# Substitutions in a minibinder against a putative nickel-responsive regulator

The target is a putative nickel-responsive regulator from Synergistales.

Target sequence: MTTEDRIRRFSVSIPEGLLGEFDQWICEQGLPSRSEALRRLIRDGIARSNWEEEKGTLWGTVTVYFDHRGDGATHLNQLQHDHGHSIICTTHVHVDADHCLEVLVLNGSVQDIKAFLFDLSKIKGIESSMPVVSASETLG

Starting binder: GDEEPDAENEIRVKKRGYSREQVALAAALALRAQRKFLDRNGPYRAKARVEETDDLVRIRLEVWLL

This is the structural model for those sequences.
């Protein structure tokens, strides 16, 4: 993601012990810096708030695993057509001769994404991951 | 080399209604998801081809399981 917003700098005071815990968590997460870690935490907090208040827009990903010959595949295709407005990207992976995995990248209002996930949960014959949602990288 | 790939995976990103930055982010998220899946299933080799039209960015991945 290229930055399109101006970078602003600020300072924080953090208890020494908590900062040590933060640095350990950063290491465990494989994050490159305190700044990146803070940006991630801020985005996650905003996404959670937006989800709970059903406002704003979000990015999300969900992964679906299914037998491509089964009824689930047909229903998933219809779901993607019905919710095309919220699906910016689809990823299709052939796992083996019979099974496929699709990753759906979502971008839309919280209401639209919740509607998509509700419809997805009703499809039998497929397995889906917990959705991963995030606020926009360009948080205005 | 000359061996048929074990899989041909595809990423399709819509361009209509999205900024160039949104399209790039979606592609990056999709590629990250592909890599995460492939990394969990053992060692592999992959080749990517990117095609772009006015309406779509398509990324085709040929995958060989090692």
């Amino acid at each position: 993601m290229t930055t399109e917003d101006r970078i602003r700098r600020f300072s924080v005071s953090i208890p020494e012990g908590l900062l040590g815990e933060f640095d350990q968590w950063i290491c465990e997460q494989g994050l490159p810096s305190r700044s990146e870690a803070l940006r991630r935490l801020i985005r996650d907090g905003i996404a959670r708030s937006n989800w709970e208040e059903e406002k704003g827009t979000l990015w999300g990903t969900v992964t679906v695993y299914f037998d491509h010959r089964g009824d689930g595949a047909t229903h998933l295709n219809q779901l993607q057509h019905d919710h095309g407005h919220s699906i910016i990207c689809t990823t299709h992976v052939h796992v083996d001769a019979d099974h496929c995995l699709e990753v759906l990248v979502l971008n839309g209002s919280v209401q639209d994404i919740k509607a998509f996930l509700f419809d997805l949960s009703k499809i039998k014959g497929i397995e889906s991951s917990m959705p991963v949602v995030s606020a926009s990288e360009t948080l205005g | 080399g000359d061996e048929e790939p074990d899989a041909e995976n595809e990423i399709r990103v819509k361009k209509r209604g999205y900024s160039r930055e949104q399209v790039a982010l979606a592609a990056a998220l999709a590629l990250r998801a592909q890599r995460k899946f492939l990394d969990r299933n053992g060692p592999y080799r992959a080749k990517a081809r990117v095609e772009e039209t006015d309406d779509l960015v398509r990324i085709r991945l040929e995958v060989w399981l090692l």

Every structure and outcome here is a computed prediction, untested by experiment.

## Q34V

Problem: What happens when Gln34, in the binder's first helix, becomes valine?

Solution: Predicted binding is stronger, and this variant becomes the working design. Gln34 lies against target Thr91, whereas valine meets target Val93, plausibly a better match between nonpolar side chains. Elsewhere, binder Val13 picks up target Ile88, and binder Phe37 loses target Val93.

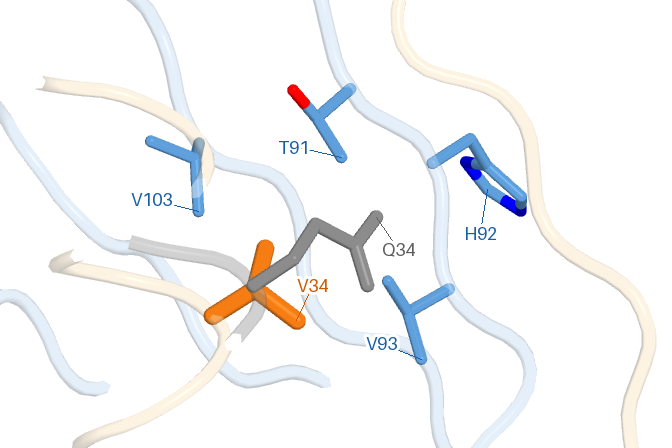
Q34V beside target Thr91 and Val93, with the old side chain gray, the new one orange and target residues blue. In every panel, a dashed line is a polar contact in that particular model; only those that persist from model to model count as bonds in the text.

## Q22W+A26L

Problem: How does the binder fare with larger side chains at helix positions 22 and 26?

Solution: It scores far below the working design, and both substitutions are dropped. Binder Gln22 and Ala26 rest on target Trp59, with Ala26 also touching target Ile88. Crowding is a possible cause, but the variant cannot be placed reliably on the target, and neither substitution can be singled out.

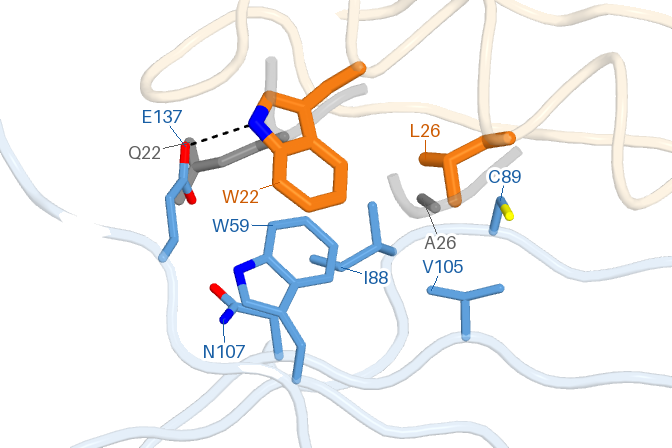
Q22W+A26L near target Trp59, Ile88 and Val105.

## A33E

Problem: What does glutamate do in place of the binder's helical Ala33?

Solution: Predicted affinity increases, so A33E joins the working design. Alanine reaches only target Val103, while glutamate also packs against target Thr61. The longer side chain probably helps by covering more of the target's sheet, as no salt bridge is seen.

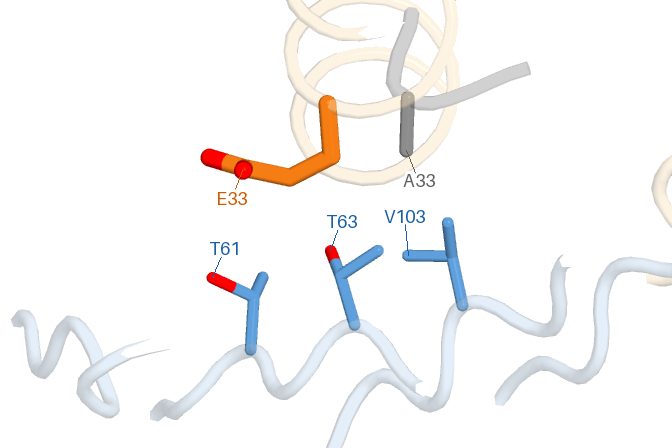
A33E with target Thr61, Thr63 and Val103.

## E21Y

Problem: Does tyrosine at binder helix position 21 alter the prediction?

Solution: Predicted binding is essentially unchanged, and Glu21 stays. Glutamate only grazes target Leu139. Tyrosine lies against target Glu137, Thr138 and Leu139 and hydrogen bonds to their backbone. These residues sit near the end of the target chain, where flexibility may limit the value of added contacts.

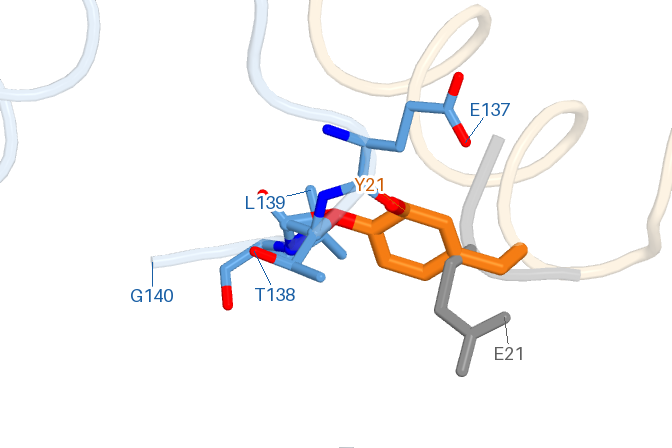
E21Y alongside target Glu137, Thr138 and Leu139.

## R12Y+V13L

Problem: What follows when Arg12 and Val13, in the binder's first strand, become tyrosine and leucine?

Solution: The pair is computed to be highly unfavorable and is discarded. In the working design, binder Arg12 pairs its backbone with target Thr90, and binder Val13 sits against target Cys89. The variant yields no dependable bound structure. Disturbed strand pairing could be responsible, through either substitution or both.

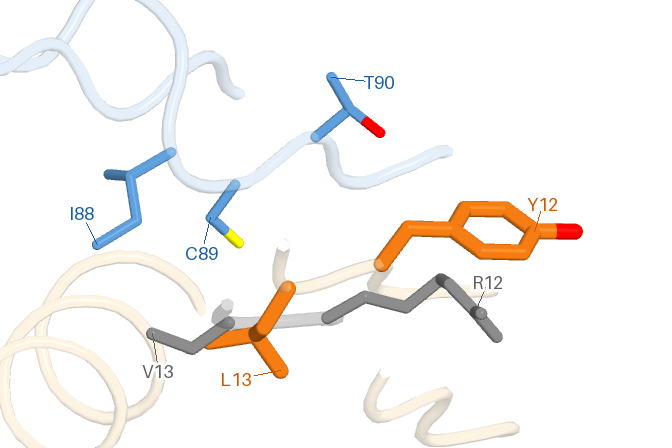
R12Y+V13L next to target Ile88, Cys89 and Thr90.

## N9Y

Problem: How does tyrosine compare with asparagine at binder strand position 9?

Solution: Predicted affinity decreases, so Asn9 remains. Both side chains touch target Val93, but tyrosine lacks asparagine's hydrogen bond to the backbone of target His94. Binder Phe37 also loses a contact with target Tyr65. The bulky ring may fit poorly here, and the missing bond need not be the cause.

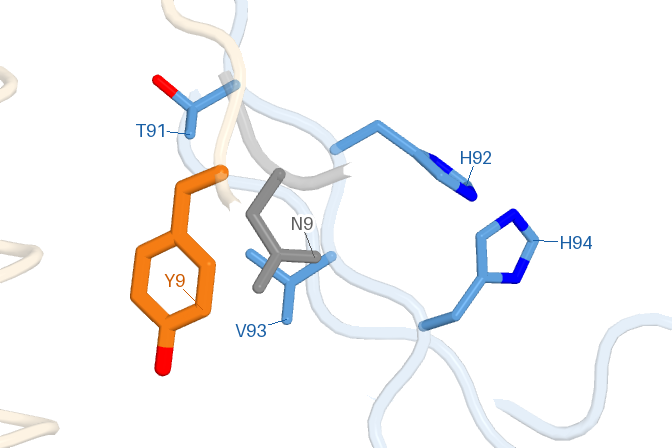
N9Y near target Val93 and His94.

## V13S

Problem: What is the effect of serine in place of Val13 on the binder's strand?

Solution: Predicted binding is much weaker, and Val13 is retained. Valine nestles against target Ile88 and Cys89, whereas the serine variant has no trustworthy placement on the target. Serine is smaller, polar and less inclined to form strands, so it probably sacrifices both nonpolar packing and strand stability.

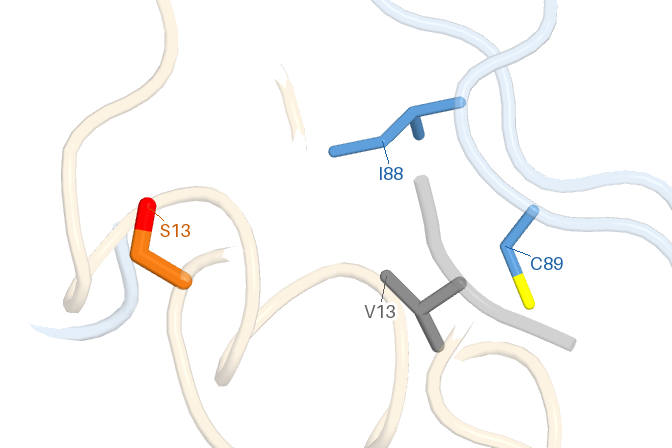
V13S, overlaid on the working design's pose, with target Ile88 and Cys89.

## N9Q+L25G

Problem: Where does a binder with glutamine at strand position 9 and glycine at helix position 25 rank?

Solution: It scores below the working design and is set aside. Gln9 preserves asparagine's contacts with target Val93 and His94. Gly25 gives up leucine's packing against target Trp59 and merely brushes target Glu137, while binder Phe37 loses target Tyr65. Glycine removes a side chain and tends to destabilize helices, making it the likelier cause, although the pair does not isolate it.

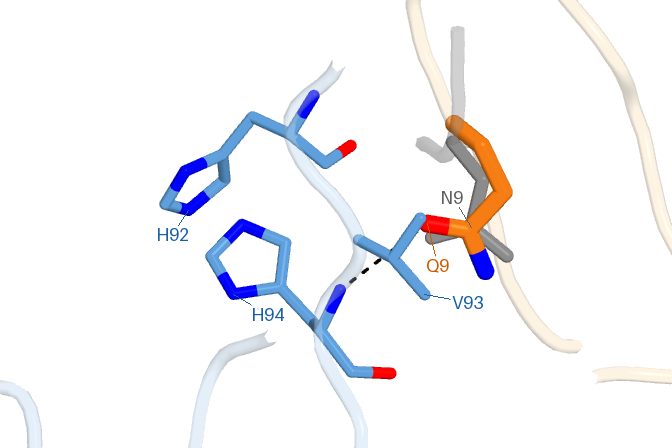
N9Q with target His92, Val93 and His94.

## N9V+E10D

Problem: What comes of placing valine and aspartate at binder strand positions 9 and 10?

Solution: The pair is computed to be favorable, and both enter the working design. Val9 still touches target Val93 but lacks asparagine's hydrogen bond to target His94, whose backbone now pairs with that of binder Glu8. Asp10 keeps the backbone bond to target His92. Binder Val13 and Phe37 lose target Ile88 and Tyr65, respectively. Valine's preference for strands may encourage the longer pairing, but the credit belongs to the two substitutions together.

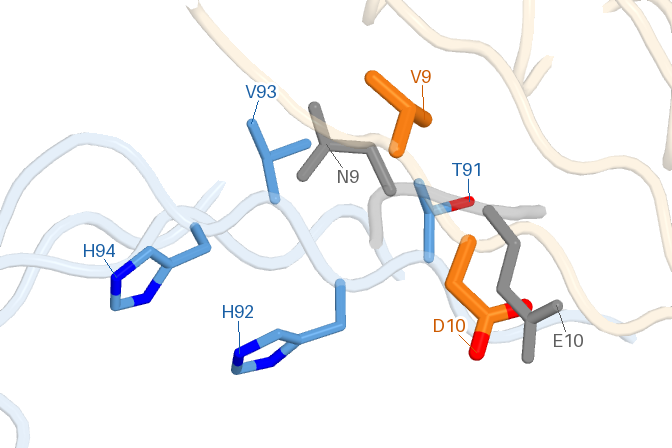
N9V+E10D beside target His92, Val93 and His94.

## V13Y

Problem: How does the binder respond to tyrosine at strand position 13?

Solution: Predicted affinity decreases sharply, so Val13 stays. Tyrosine still meets target Cys89, but neighboring binder Lys14 loses its hydrogen bond to target Ile87 and its packing against target Ile88. Binder Glu33 also parts from target Thr61. The ring appears too large for this site, which, given the serine result, seems to need a compact nonpolar residue.

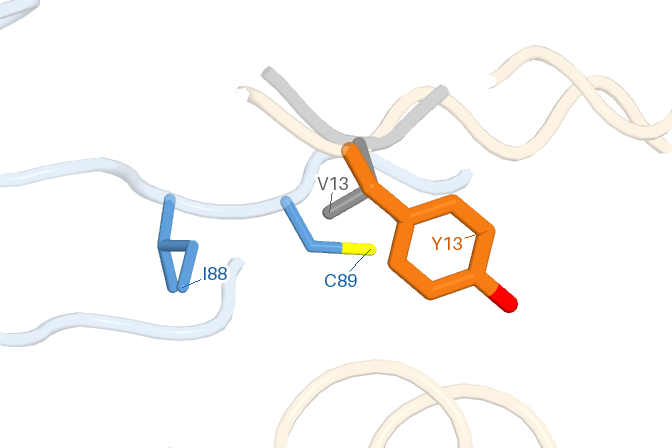
V13Y with target Ile88 and Cys89.

## A30Q

Problem: What happens when Ala30 in the binder's helix becomes glutamine?

Solution: The variant scores far below the working design, which keeps Ala30. Alanine lightly touches target Cys89, Thr91, Val103 and Val105. Glutamine hydrogen bonds to that threonine and presses against the others. However, binder Leu25 trades target Trp59 for Leu139, binder Leu29 loses target Val105, and binder Lys14 loses its bond to target Ile87. A long polar side chain in this tight space probably displaces the helix.

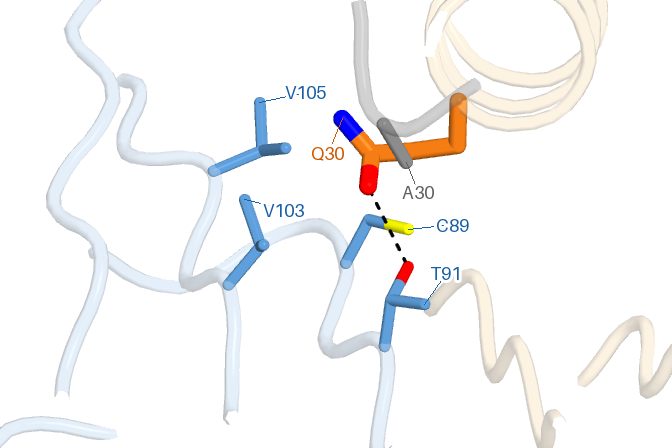
A30Q among target Cys89, Thr91, Val103 and Val105.

## Q22E

Problem: Does exchanging the binder's helical Gln22 for glutamate matter?

Solution: Predicted affinity holds about level, and the substitution is not adopted. The two similarly shaped side chains both lie against target Trp59, suggesting that the added charge matters little here.

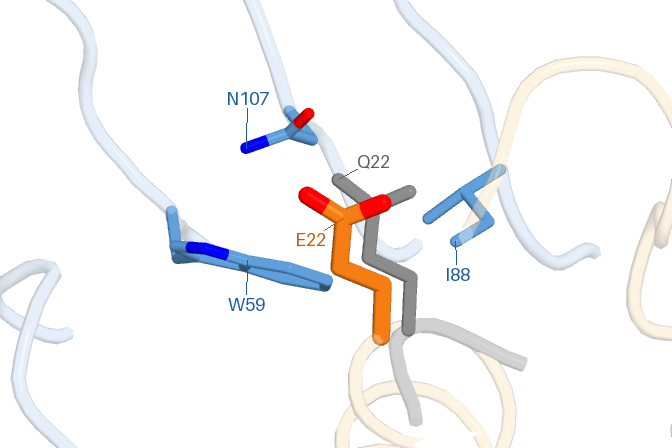
Q22E near target Trp59, Ile88 and Asn107.

## E8Q+Q22W

Problem: What do glutamine at strand position 8 and tryptophan at helix position 22 do to the binder?

Solution: Predicted binding is weaker, and neither is kept. Gln8 maintains the backbone pairing with target His94. Trp22 still contacts target Trp59 and adds target Ser136 and Leu139, so the contacts do not explain the decline. Both variants containing Q22W lose ground, which casts suspicion on its bulk, but neither tests it alone.

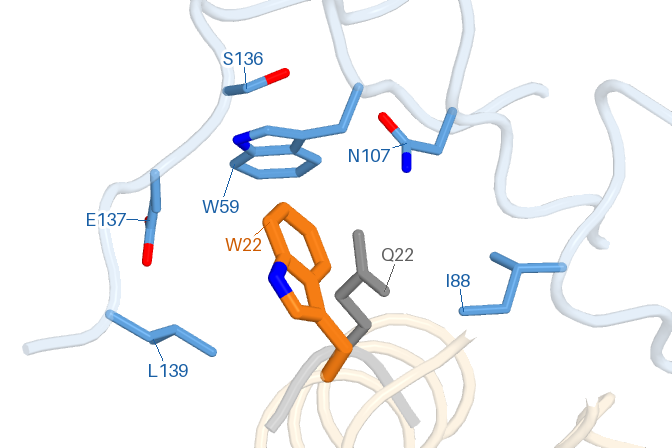
Q22W with target Trp59, Ser136 and Leu139.

## K14L

Problem: How does leucine compare with Lys14 in the binder's strand?

Solution: The two score about equally, and Lys14 remains. Leucine cannot make lysine's side-chain hydrogen bonds to the backbone of target Gly84 and Ile87, but it preserves both backbone pairing and packing with target Ile88. Those retained interactions seem to be the more important ones.

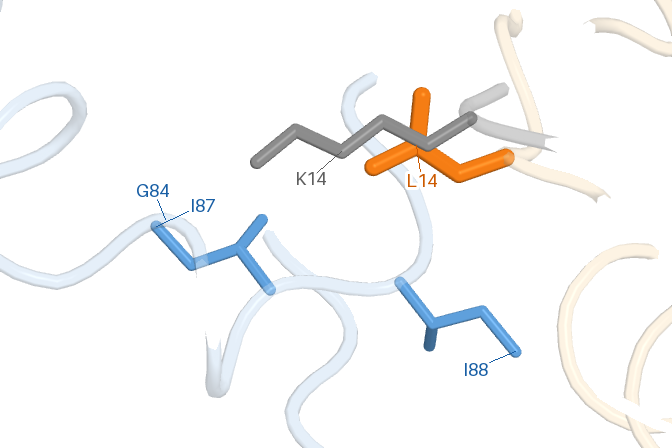
K14L beside target Gly84, Ile87 and Ile88.

## R12L

Problem: What results from leucine at binder strand position 12?

Solution: The substitution is computed to be roughly neutral, so Arg12 stays. The backbone hydrogen bond to target Thr90 persists, and binder Lys14 gains packing against target Ile87. Position 12 engages the target through its main chain, which probably explains the tolerance.

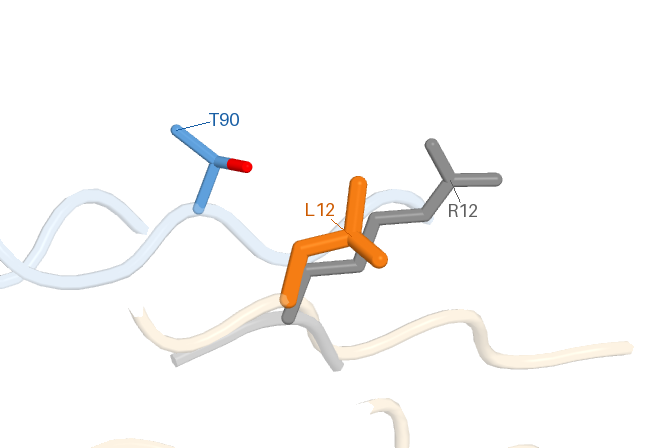
R12L next to target Thr90.

## L25Y

Problem: What changes when the binder's helical Leu25 becomes tyrosine?

Solution: Predicted binding is about as strong as before, and the working design keeps Leu25. Either residue rests against target Trp59, so an aromatic ring apparently offers no advantage over leucine's nonpolar surface.

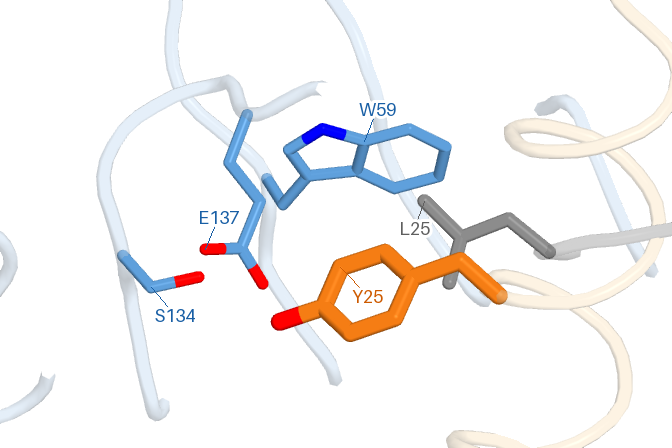
L25Y near target Trp59, Ser134 and Glu137.

## L29P

Problem: How does the binder fare with proline at helix position 29?

Solution: Predicted affinity decreases, and Leu29 is retained. Leucine spans target Trp59 and Val105, while proline reaches only Val105. Binder Leu25 also loses target Trp59, and binder Glu8 no longer pairs with target His94, although binder Gln22 gains a hydrogen bond to target Asn107. Proline lacks a backbone amide hydrogen and probably distorts the helix.

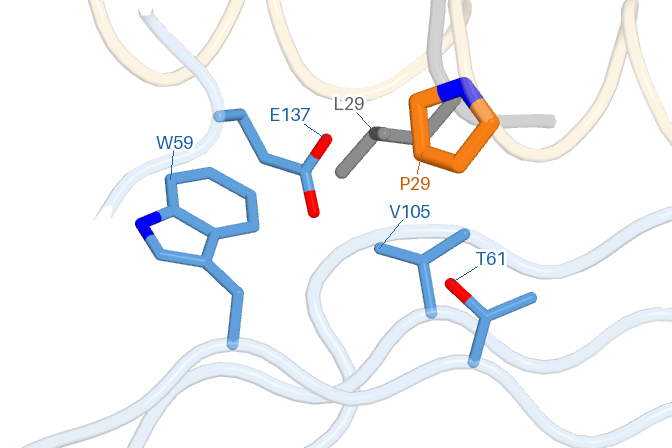
L29P with target Trp59, Thr61 and Val105.

## The final design: N9V+E10D+A33E+Q34V

The best design overall carries these four substitutions. Its predicted binding is far stronger than that of the starting binder, and its interface is modelled with confidence.

Final binder: GDEEPDAEVDIRVKKRGYSREQVALAAALALREVRKFLDRNGPYRAKARVEETDDLVRIRLEVWLL

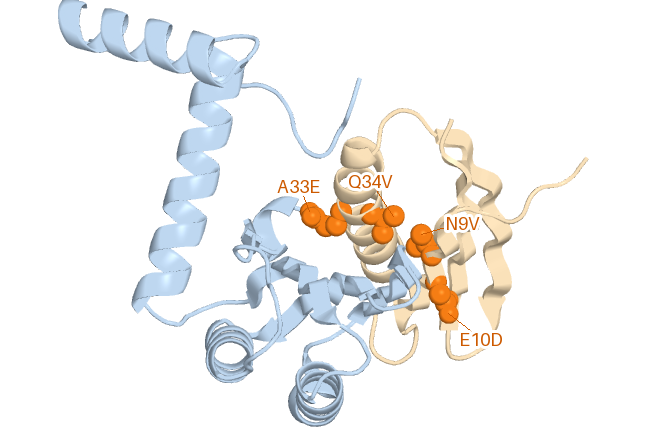
The whole final complex, with the target pale blue, the binder pale orange and side chains that differ from the start as orange spheres.

## What this target wants from a binder

The predictions favor a binder strand that extends the target's sheet. Binder positions 8, 10, 12 and 14 pair through their backbones with target His94, His92, Thr90 and Ile88, and positions 12 and 14 each tolerate leucine. Between them, nonpolar Val9, Ile11 and Val13 meet target Val93, Thr91 and Cys89. Position 13 is especially selective, strongly preferring valine to serine or tyrosine. In the following loop, binder Tyr18 covers target Ile88.

They also favor a helix lying close across that sheet. Binder Gln22, Leu25, Ala26 and Leu29 gather around target Trp59, with glutamate acceptable at 22 and tyrosine at 25. Position 30 appears to need a small side chain, and the same may hold for 26. Farther along, glutamate at 33 reaches target Thr61 and Val103, valine is preferred to glutamine at 34, and binder Phe37 covers target Val95 and Leu101.

The predictions argue against bulk at binder positions 13 and 30 and proline at 29, and less certainly against tryptophan at 22 and glycine at 25. Extra contacts alone do not ensure stronger predicted binding, especially when they come at the expense of the existing strand and helix packing.